Substitutions in a Nanobody Against a Bacterial RNA Methyltransferase

The target is ribosomal RNA small subunit methyltransferase E, from Bacteria.

Target sequence: MPRFYVPEPRIEKGMLRIEGGEARHIRRVLRLRAGDEIVVFDGSGKEYEGRIVEEGSSSVVIVIRNTLSSIRESPLETTLAQSLLKGEKMDYVIQKATELGVGEIVPFFSSRSVPLLEKSTRLTRHRRWERIAAEASKQCGRGIVPKISPLQDYPEVFEKISPEPLRLIFWEEGGVRLKEVLEEKRGMKRVFFVVGPEGGFSREEIAYAKERGFIPVTLGGRILRSETASVCCLSILQYEWGDIG

Starting nanobody, with residues numbered sequentially along the chain shown: QVQLVESGGGPVEAGGSLRLSCAASGRTSGIYLFAWFRQAPGKEREFLSVLNWSTGRTSIADSVKGRFTMSRDPAKITVYLQMNGLKPEDTAVYYCAATSDPRNPLPGLPSTYDDWGQGTQVTVSS

Backbone model:
């Protein structure tokens, strides 16, 4: 069933107008017509079930039959802080973390990550990541598009974290097994999880995180690439306290 | 095959409350959604609420928001519809529905659901 992303929709008298690329997709690619049923989601967790009643040259109008809260969101709130990875690997993490139910992704630099991006490049990358998250949400049926935070320095990642989440940082050199943490902690509702670049974290970076209540963890005996660690950890957390499995 | 049996309907005075139950049996291990619908005489079937079975997350139709709530008992494989502040306009046959198909359902459409109960009559007197 086709789903379409319309952030901040304008709703007048039970009607919702879809414009731009989604309207073109409806009309020209999918060739949907008056009488067809569609779902619009706004990325905040609201979904609108409606029937097409008008196809204009640049827009499509639906009459809303039902407004629902998204029922496909995990009960586990996760924030993934991800150190920048080269090109396609960062895109992959954003896409797969979205599919795995992440609520927020915090991209950051660390001492061993790729070089600091120019200001204009950072904005372009941020918009790209937002598009990837939105498309992944559409494809996997989520009503929420994960928030992509502005690119941060490593110390900034640890500022303004509320006290409630379980705080984890992946570090294969000296972390405890994630399994042991999960056995000790029960029924957690919020997790803030940090994954480093291909080169990992320095001992100074780990000490900084530990001072702020982060538990260094590993997933097993084999060395994992950063993008593997992110997906694997999210999968395990969603299995344990979320909606996977 | 999933079998759904509604109960708890009947006559009630305006302003009163009823709690409907829907017990599921058969091949219940794959159920993804439960929903409540109602149908008044001469009207189309109206969506009321949906529940994601694995998470307990619910959504309630705007027309009954604030008066109706949906809940579950996982041990009994049962969902409930608590109806408060009942009005004569709520008079209808109330149906429980379920689907095991997670692929792009529209929870508010009856065609989403493969399994239906026989319905229970709710009659609200003025």

Both the structures and the verdicts on binding here are computed, drawn from predicted complexes and the scores of their interfaces, not measured in a laboratory.

Take the starting design as the baseline. What happens with L33->N/S59->N/P107->A, one substitution in each of CDR1, CDR2 and CDR3? Predicted binding is greatly reduced, and the baseline stays. In the baseline, L33 rests against the target's I71, S59 touches L68 and S69 and uses its side chain to hydrogen-bond the backbone of S69, and P107 sits against L68. With all three changed, the model no longer places these residues reliably. One likely factor is the polar N33 facing nonpolar I71, but the three changes can't be separated.

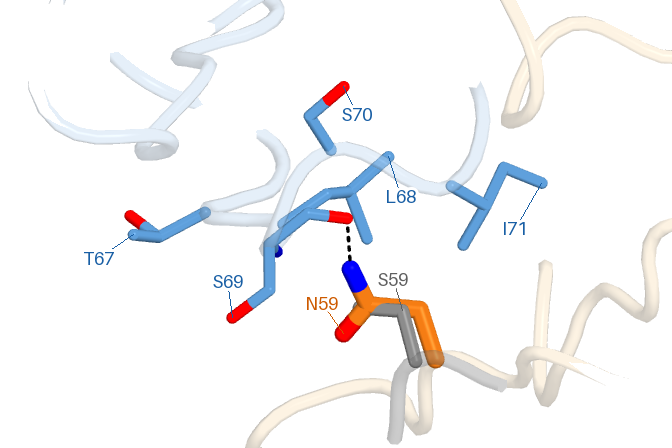
Close-up of S59->N, with the old side chain in gray, the new one in orange and the target's T67, L68, S69, S70 and I71 in blue. The close-ups each come from a single predicted structure, whose polar contacts are dashed; the description keeps to bonds found in a majority of the models.

What if CDR3 changes at one position only, P107->L? Predicted binding is improved, and this design becomes the baseline. P107 touches only the target's L68. L107 keeps that contact, adds I71, and hydrogen-bonds E49 through its own backbone. Nearby, N52 now touches I71, and P105 reaches M1 and R3. The gain probably reflects leucine's larger, flexible nonpolar side chain, which suits L68 and I71.

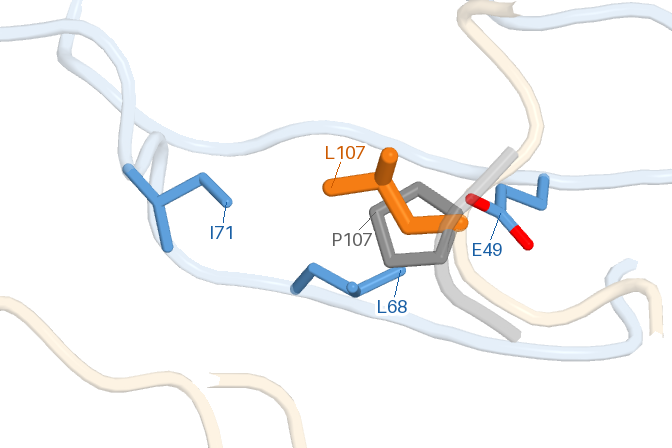
Close-up of P107->L with the target's E49, L68 and I71.

Can CDR2 take three substitutions at once, T55->H/R57->S/S59->L? Predicted binding is greatly reduced, so the baseline holds. Before the change, T55 touches the target's P75, while R57 lies along I71 and E73 and its side chain hydrogen-bonds the backbones of E73 and S74. S59 has its contacts with L68 and S69. Afterward, none of the three has a dependable predicted position. Serine is much shorter than arginine, so lost reach at 57 may contribute, though the step doesn't isolate it.

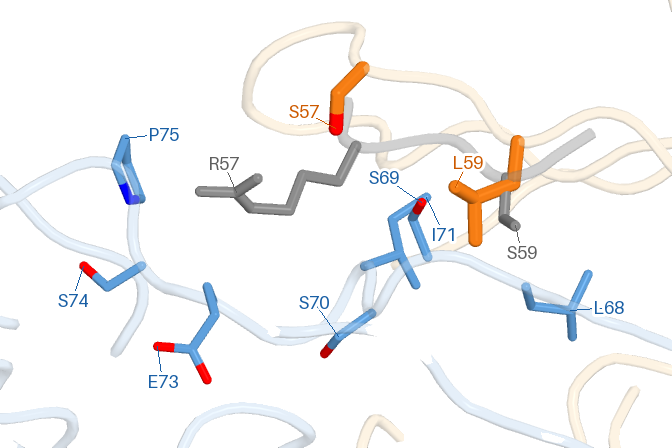
Close-up of S59->L and R57->S with the target's L68, S69, S70, I71, E73, S74 and P75.

How does the interface respond to added charge, with S59->D in CDR2 and N104->K/L107->K in CDR3? Predicted binding is greatly reduced, and the baseline is kept. Yet the contacts look healthy. D59 retains everything S59 had, and K107 keeps L107's contacts while adding a salt bridge to the target's E47. Only K104 loses out, giving up N104's light touch on M1 and R72. The contacts therefore don't explain the size of the drop; one possibility is the cost of placing a charged lysine beside nonpolar L68 and I71.

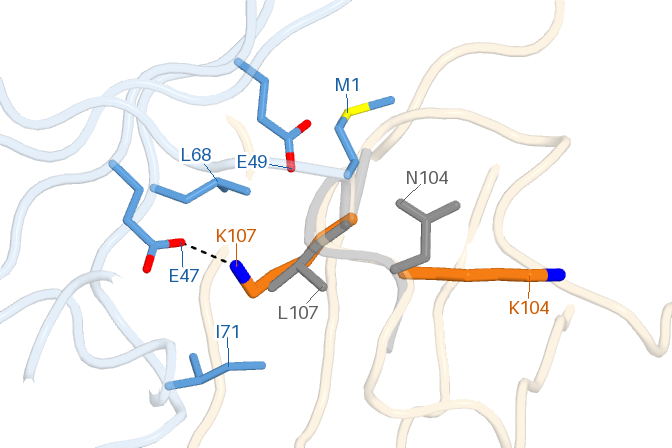
Close-up of L107->K and N104->K with the target's M1, E47, E49, L68 and I71.

Would a large aromatic side chain serve better in CDR2, as V50->Y? Predicted binding is greatly reduced, and the baseline remains. V50 sits against the target's I71; Y50 has no reliably predicted placement. As this is a single substitution, the loss belongs to it, and the likeliest reason is size: tyrosine is far bulkier than valine.

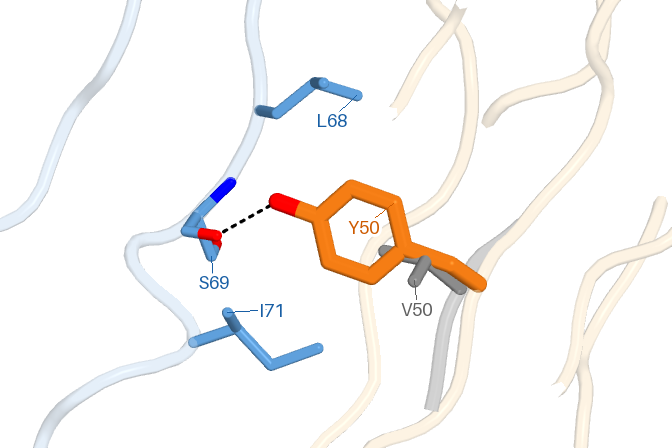
Close-up of V50->Y with the target's L68, S69 and I71.

What follows from trimming three contact residues, Y32->S in CDR1, R57->I in CDR2 and L107->G in CDR3? Predicted binding is reduced, plainly though not drastically, and the baseline stands. S32 loses Y32's hydrogen bond to the target's R72. I57 still touches I71 but gives up E73 and the hydrogen bonds to the backbones of E73 and S74. G107 merely grazes E49 and L68. New backbone hydrogen bonds, from N104 to R72 and from G108 to N66, don't make up the difference. Glycine's lack of a side chain probably matters, but the shares can't be divided.

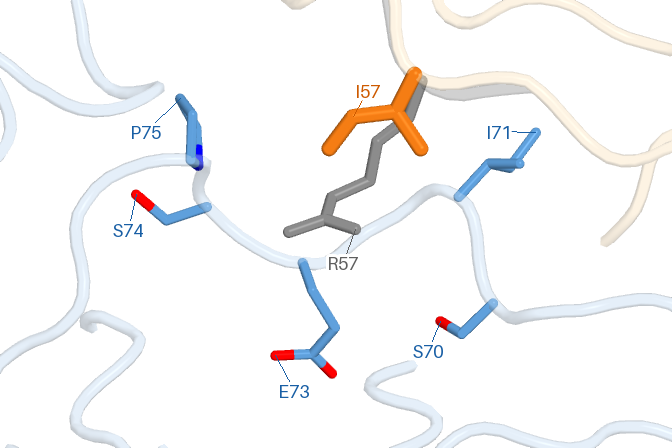
Close-up of R57->I with the target's S70, I71, E73, S74 and P75.

Is S59 in CDR2 there for its shape or its polarity? S59->V tests this, since valine is compact but nonpolar. Predicted binding is reduced, and the baseline doesn't change. V59 keeps contact with the target's L68 and S69 and even adds I71, but it can't make the side-chain hydrogen bond to the backbone of S69. That lost polarity is a reasonable explanation, although L33's contact with I71 and R57's hydrogen bond to the backbone of S74 also disappear.

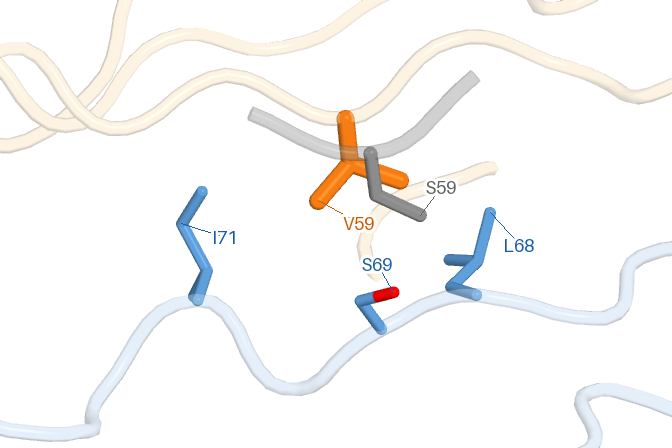
Close-up of S59->V with the target's L68, S69 and I71.

What about one substitution in each loop, L33->I/T55->P/G108->D? Predicted binding is greatly reduced, leaving the baseline in place. The residues being replaced touch the target's I71 (L33) and P75 (T55), and hydrogen-bond E49 through the backbone (G108). None of the replacements is placed with confidence. D108 would bring negative charge near E49, a plausible source of repulsion, but the step can't single it out.

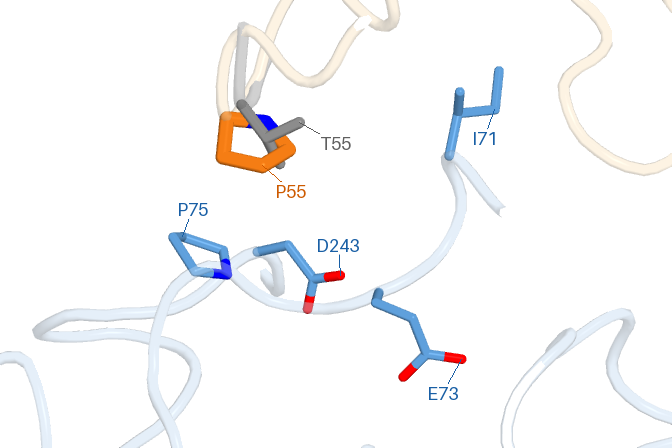
Close-up of T55->P, laid onto the earlier design's pose, with the target's I71, E73, P75 and D243.

Does a big side chain help at the edge of CDR2, as T58->Y? Predicted binding is essentially unchanged, so the baseline isn't replaced. T58 only brushes the target's S69 and I71, and Y58 only brushes I71. Elsewhere, Y32 gains contact with R72 while L33 loses I71. The position probably lies too far out for added size to count.

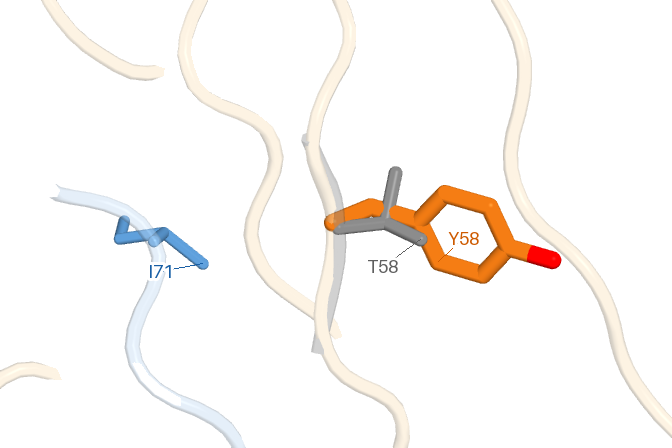
Close-up of T58->Y with the target's I71.

Can the CDR3 glycine beside L107 become a proline, G108->P? Predicted binding is greatly reduced, and the baseline is retained. G108 hydrogen-bonds the target's E49 through its backbone. P108 loses that bond and instead lies against E49 and L68. The side chains of D62 and K65 gain hydrogen bonds to the backbone of T67, but N52, P105 and L106 each lose a contact. Proline's rigid ring probably prevents the backbone shape that glycine allows.

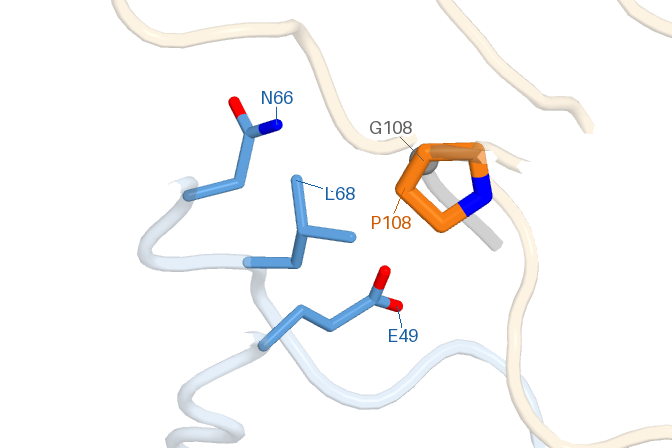
Close-up of G108->P with the target's E49, N66 and L68.

Do extra polar groups help, with T55->N/S59->Y in CDR2 and P105->N in CDR3? Predicted binding is greatly reduced, and the baseline survives. Several contacts do look better: the side chain of N55 hydrogen-bonds the backbone of the target's E73, and that of N105 does the same with M1. Y59, however, exchanges S59's hydrogen bond to S69 for contact with T67 and L68. L33 also loses I71, and F47 loses L68. Tyrosine's bulk at 59 may be to blame, but the contacts alone don't settle it.

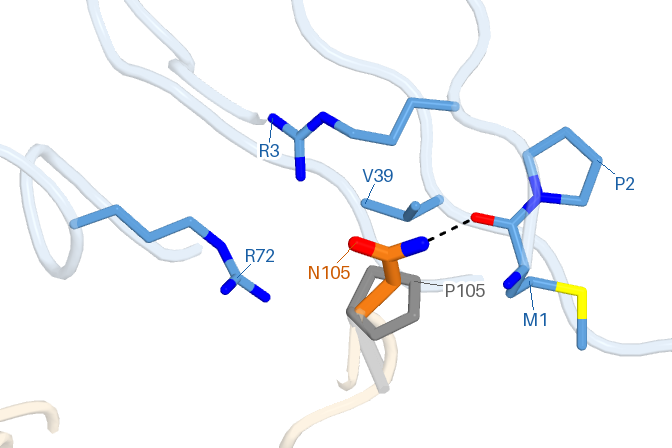
Close-up of P105->N with the target's M1, P2, R3, V39 and R72.

If leucine works at 107, would a larger nonpolar residue, L107->F, work too? Predicted binding is reduced, and the baseline keeps its leucine. F107 preserves every listed contact of L107: the backbone hydrogen bond to the target's E49 and the touch on L68 and I71. The one recorded loss is L33's contact with I71. Phenylalanine's broad, stiff ring may simply fit this space less well.

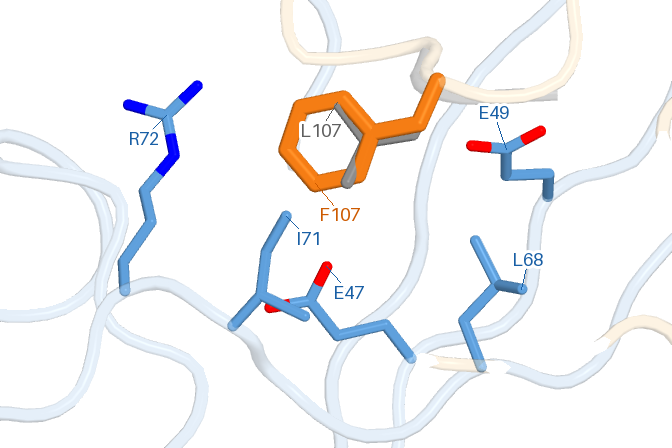
Close-up of L107->F with the target's E47, E49, L68, I71 and R72.

How much does the polar side chain of N104 in CDR3 matter, if N104->I removes it? Predicted binding is essentially unchanged, so the baseline carries on. N104 has only light contact with the target's M1 and R72, whereas I104 hydrogen-bonds R72 through its backbone. Against that, N52 loses I71, and P105 loses R3 and V39. These gains and losses may roughly cancel.

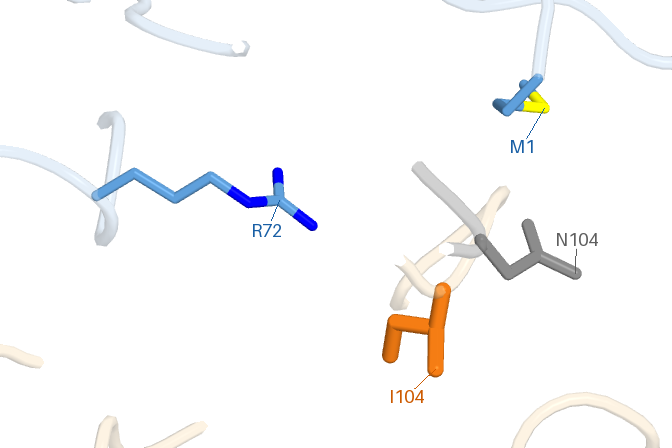
Close-up of N104->I with the target's M1 and R72.

What does N52->L in CDR2 do when joined by P102->R/L106->I in CDR3? Predicted binding is improved, and this design becomes the baseline. The contacts don't show why. L52 still touches the target's I71 but lacks N52's side-chain hydrogen bond to its backbone. R102 loses P102's backbone hydrogen bond to R72. I106 keeps E37, V39 and E49 but drops M1 and I38. L52 does set a nonpolar side chain against a nonpolar one, which may help, but credit belongs to the trio.

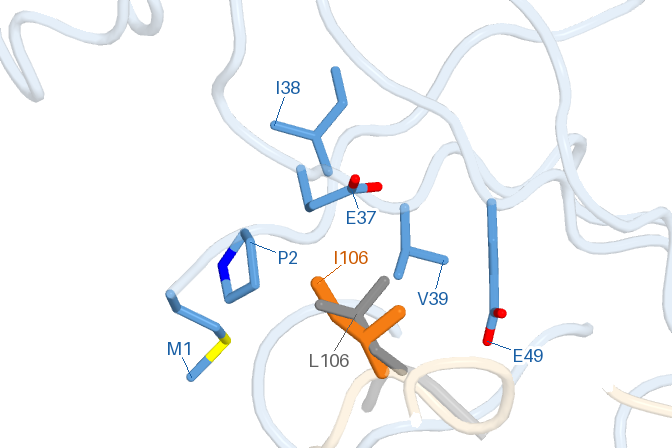
Close-up of L106->I with the target's M1, P2, E37, I38, V39 and E49.

That design is the overall best, with predicted binding far better than the starting design's. It carries P107->L and N52->L/P102->R/L106->I.

Final design: QVQLVESGGGPVEAGGSLRLSCAASGRTSGIYLFAWFRQAPGKEREFLSVLLWSTGRTSIADSVKGRFTMSRDPAKITVYLQMNGLKPEDTAVYYCAATSDRRNPILGLPSTYDDWGQGTQVTVSS

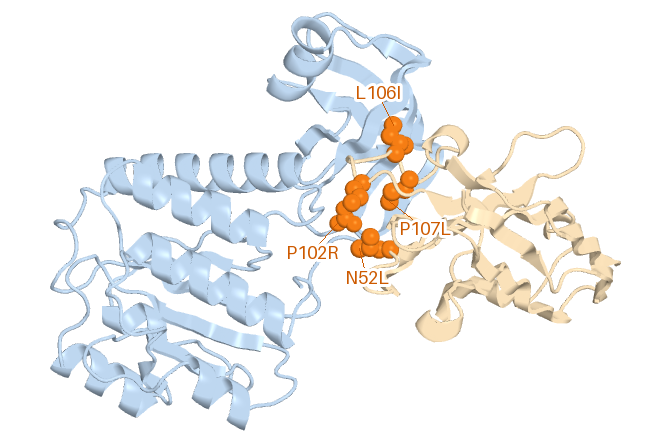
The whole final complex, with the target in pale blue, the binder in pale orange and the side chains that differ from the start as orange spheres.

What, then, does this target want from a binder? The predictions favor a nonpolar CDR3 tip over the target's L68 and I71, with backbone hydrogen bonds to E49. At 107, leucine does best: phenylalanine is worse by itself, and alanine, lysine and glycine appear only in combinations that fail to improve. At 108, keep glycine; proline alone is very costly, and aspartate appears only in a poor combination. Isoleucine at 106 is accepted alongside L52 and R102, but none of the three has been tested alone.

In CDR2, keep a compact valine at 50, against I71, and avoid tyrosine. Serine at 59 offers small size and a hydrogen bond to the backbone of S69. Valine there is worse alone, while asparagine, leucine, aspartate and tyrosine appear only in poor combinations. R57, long and charged, spans I71 and E73 and looks worth keeping, as does Y32 in CDR1, which hydrogen-bonds R72, but neither has been tested alone. F47, against N66 and L68, and L109, against E37, were never varied.

Positions 58 and 104 look tolerant, since Y58 and I104 change little. Finally, be wary of judging by contacts alone: a new salt bridge or hydrogen bond accompanied some of the largest predicted losses.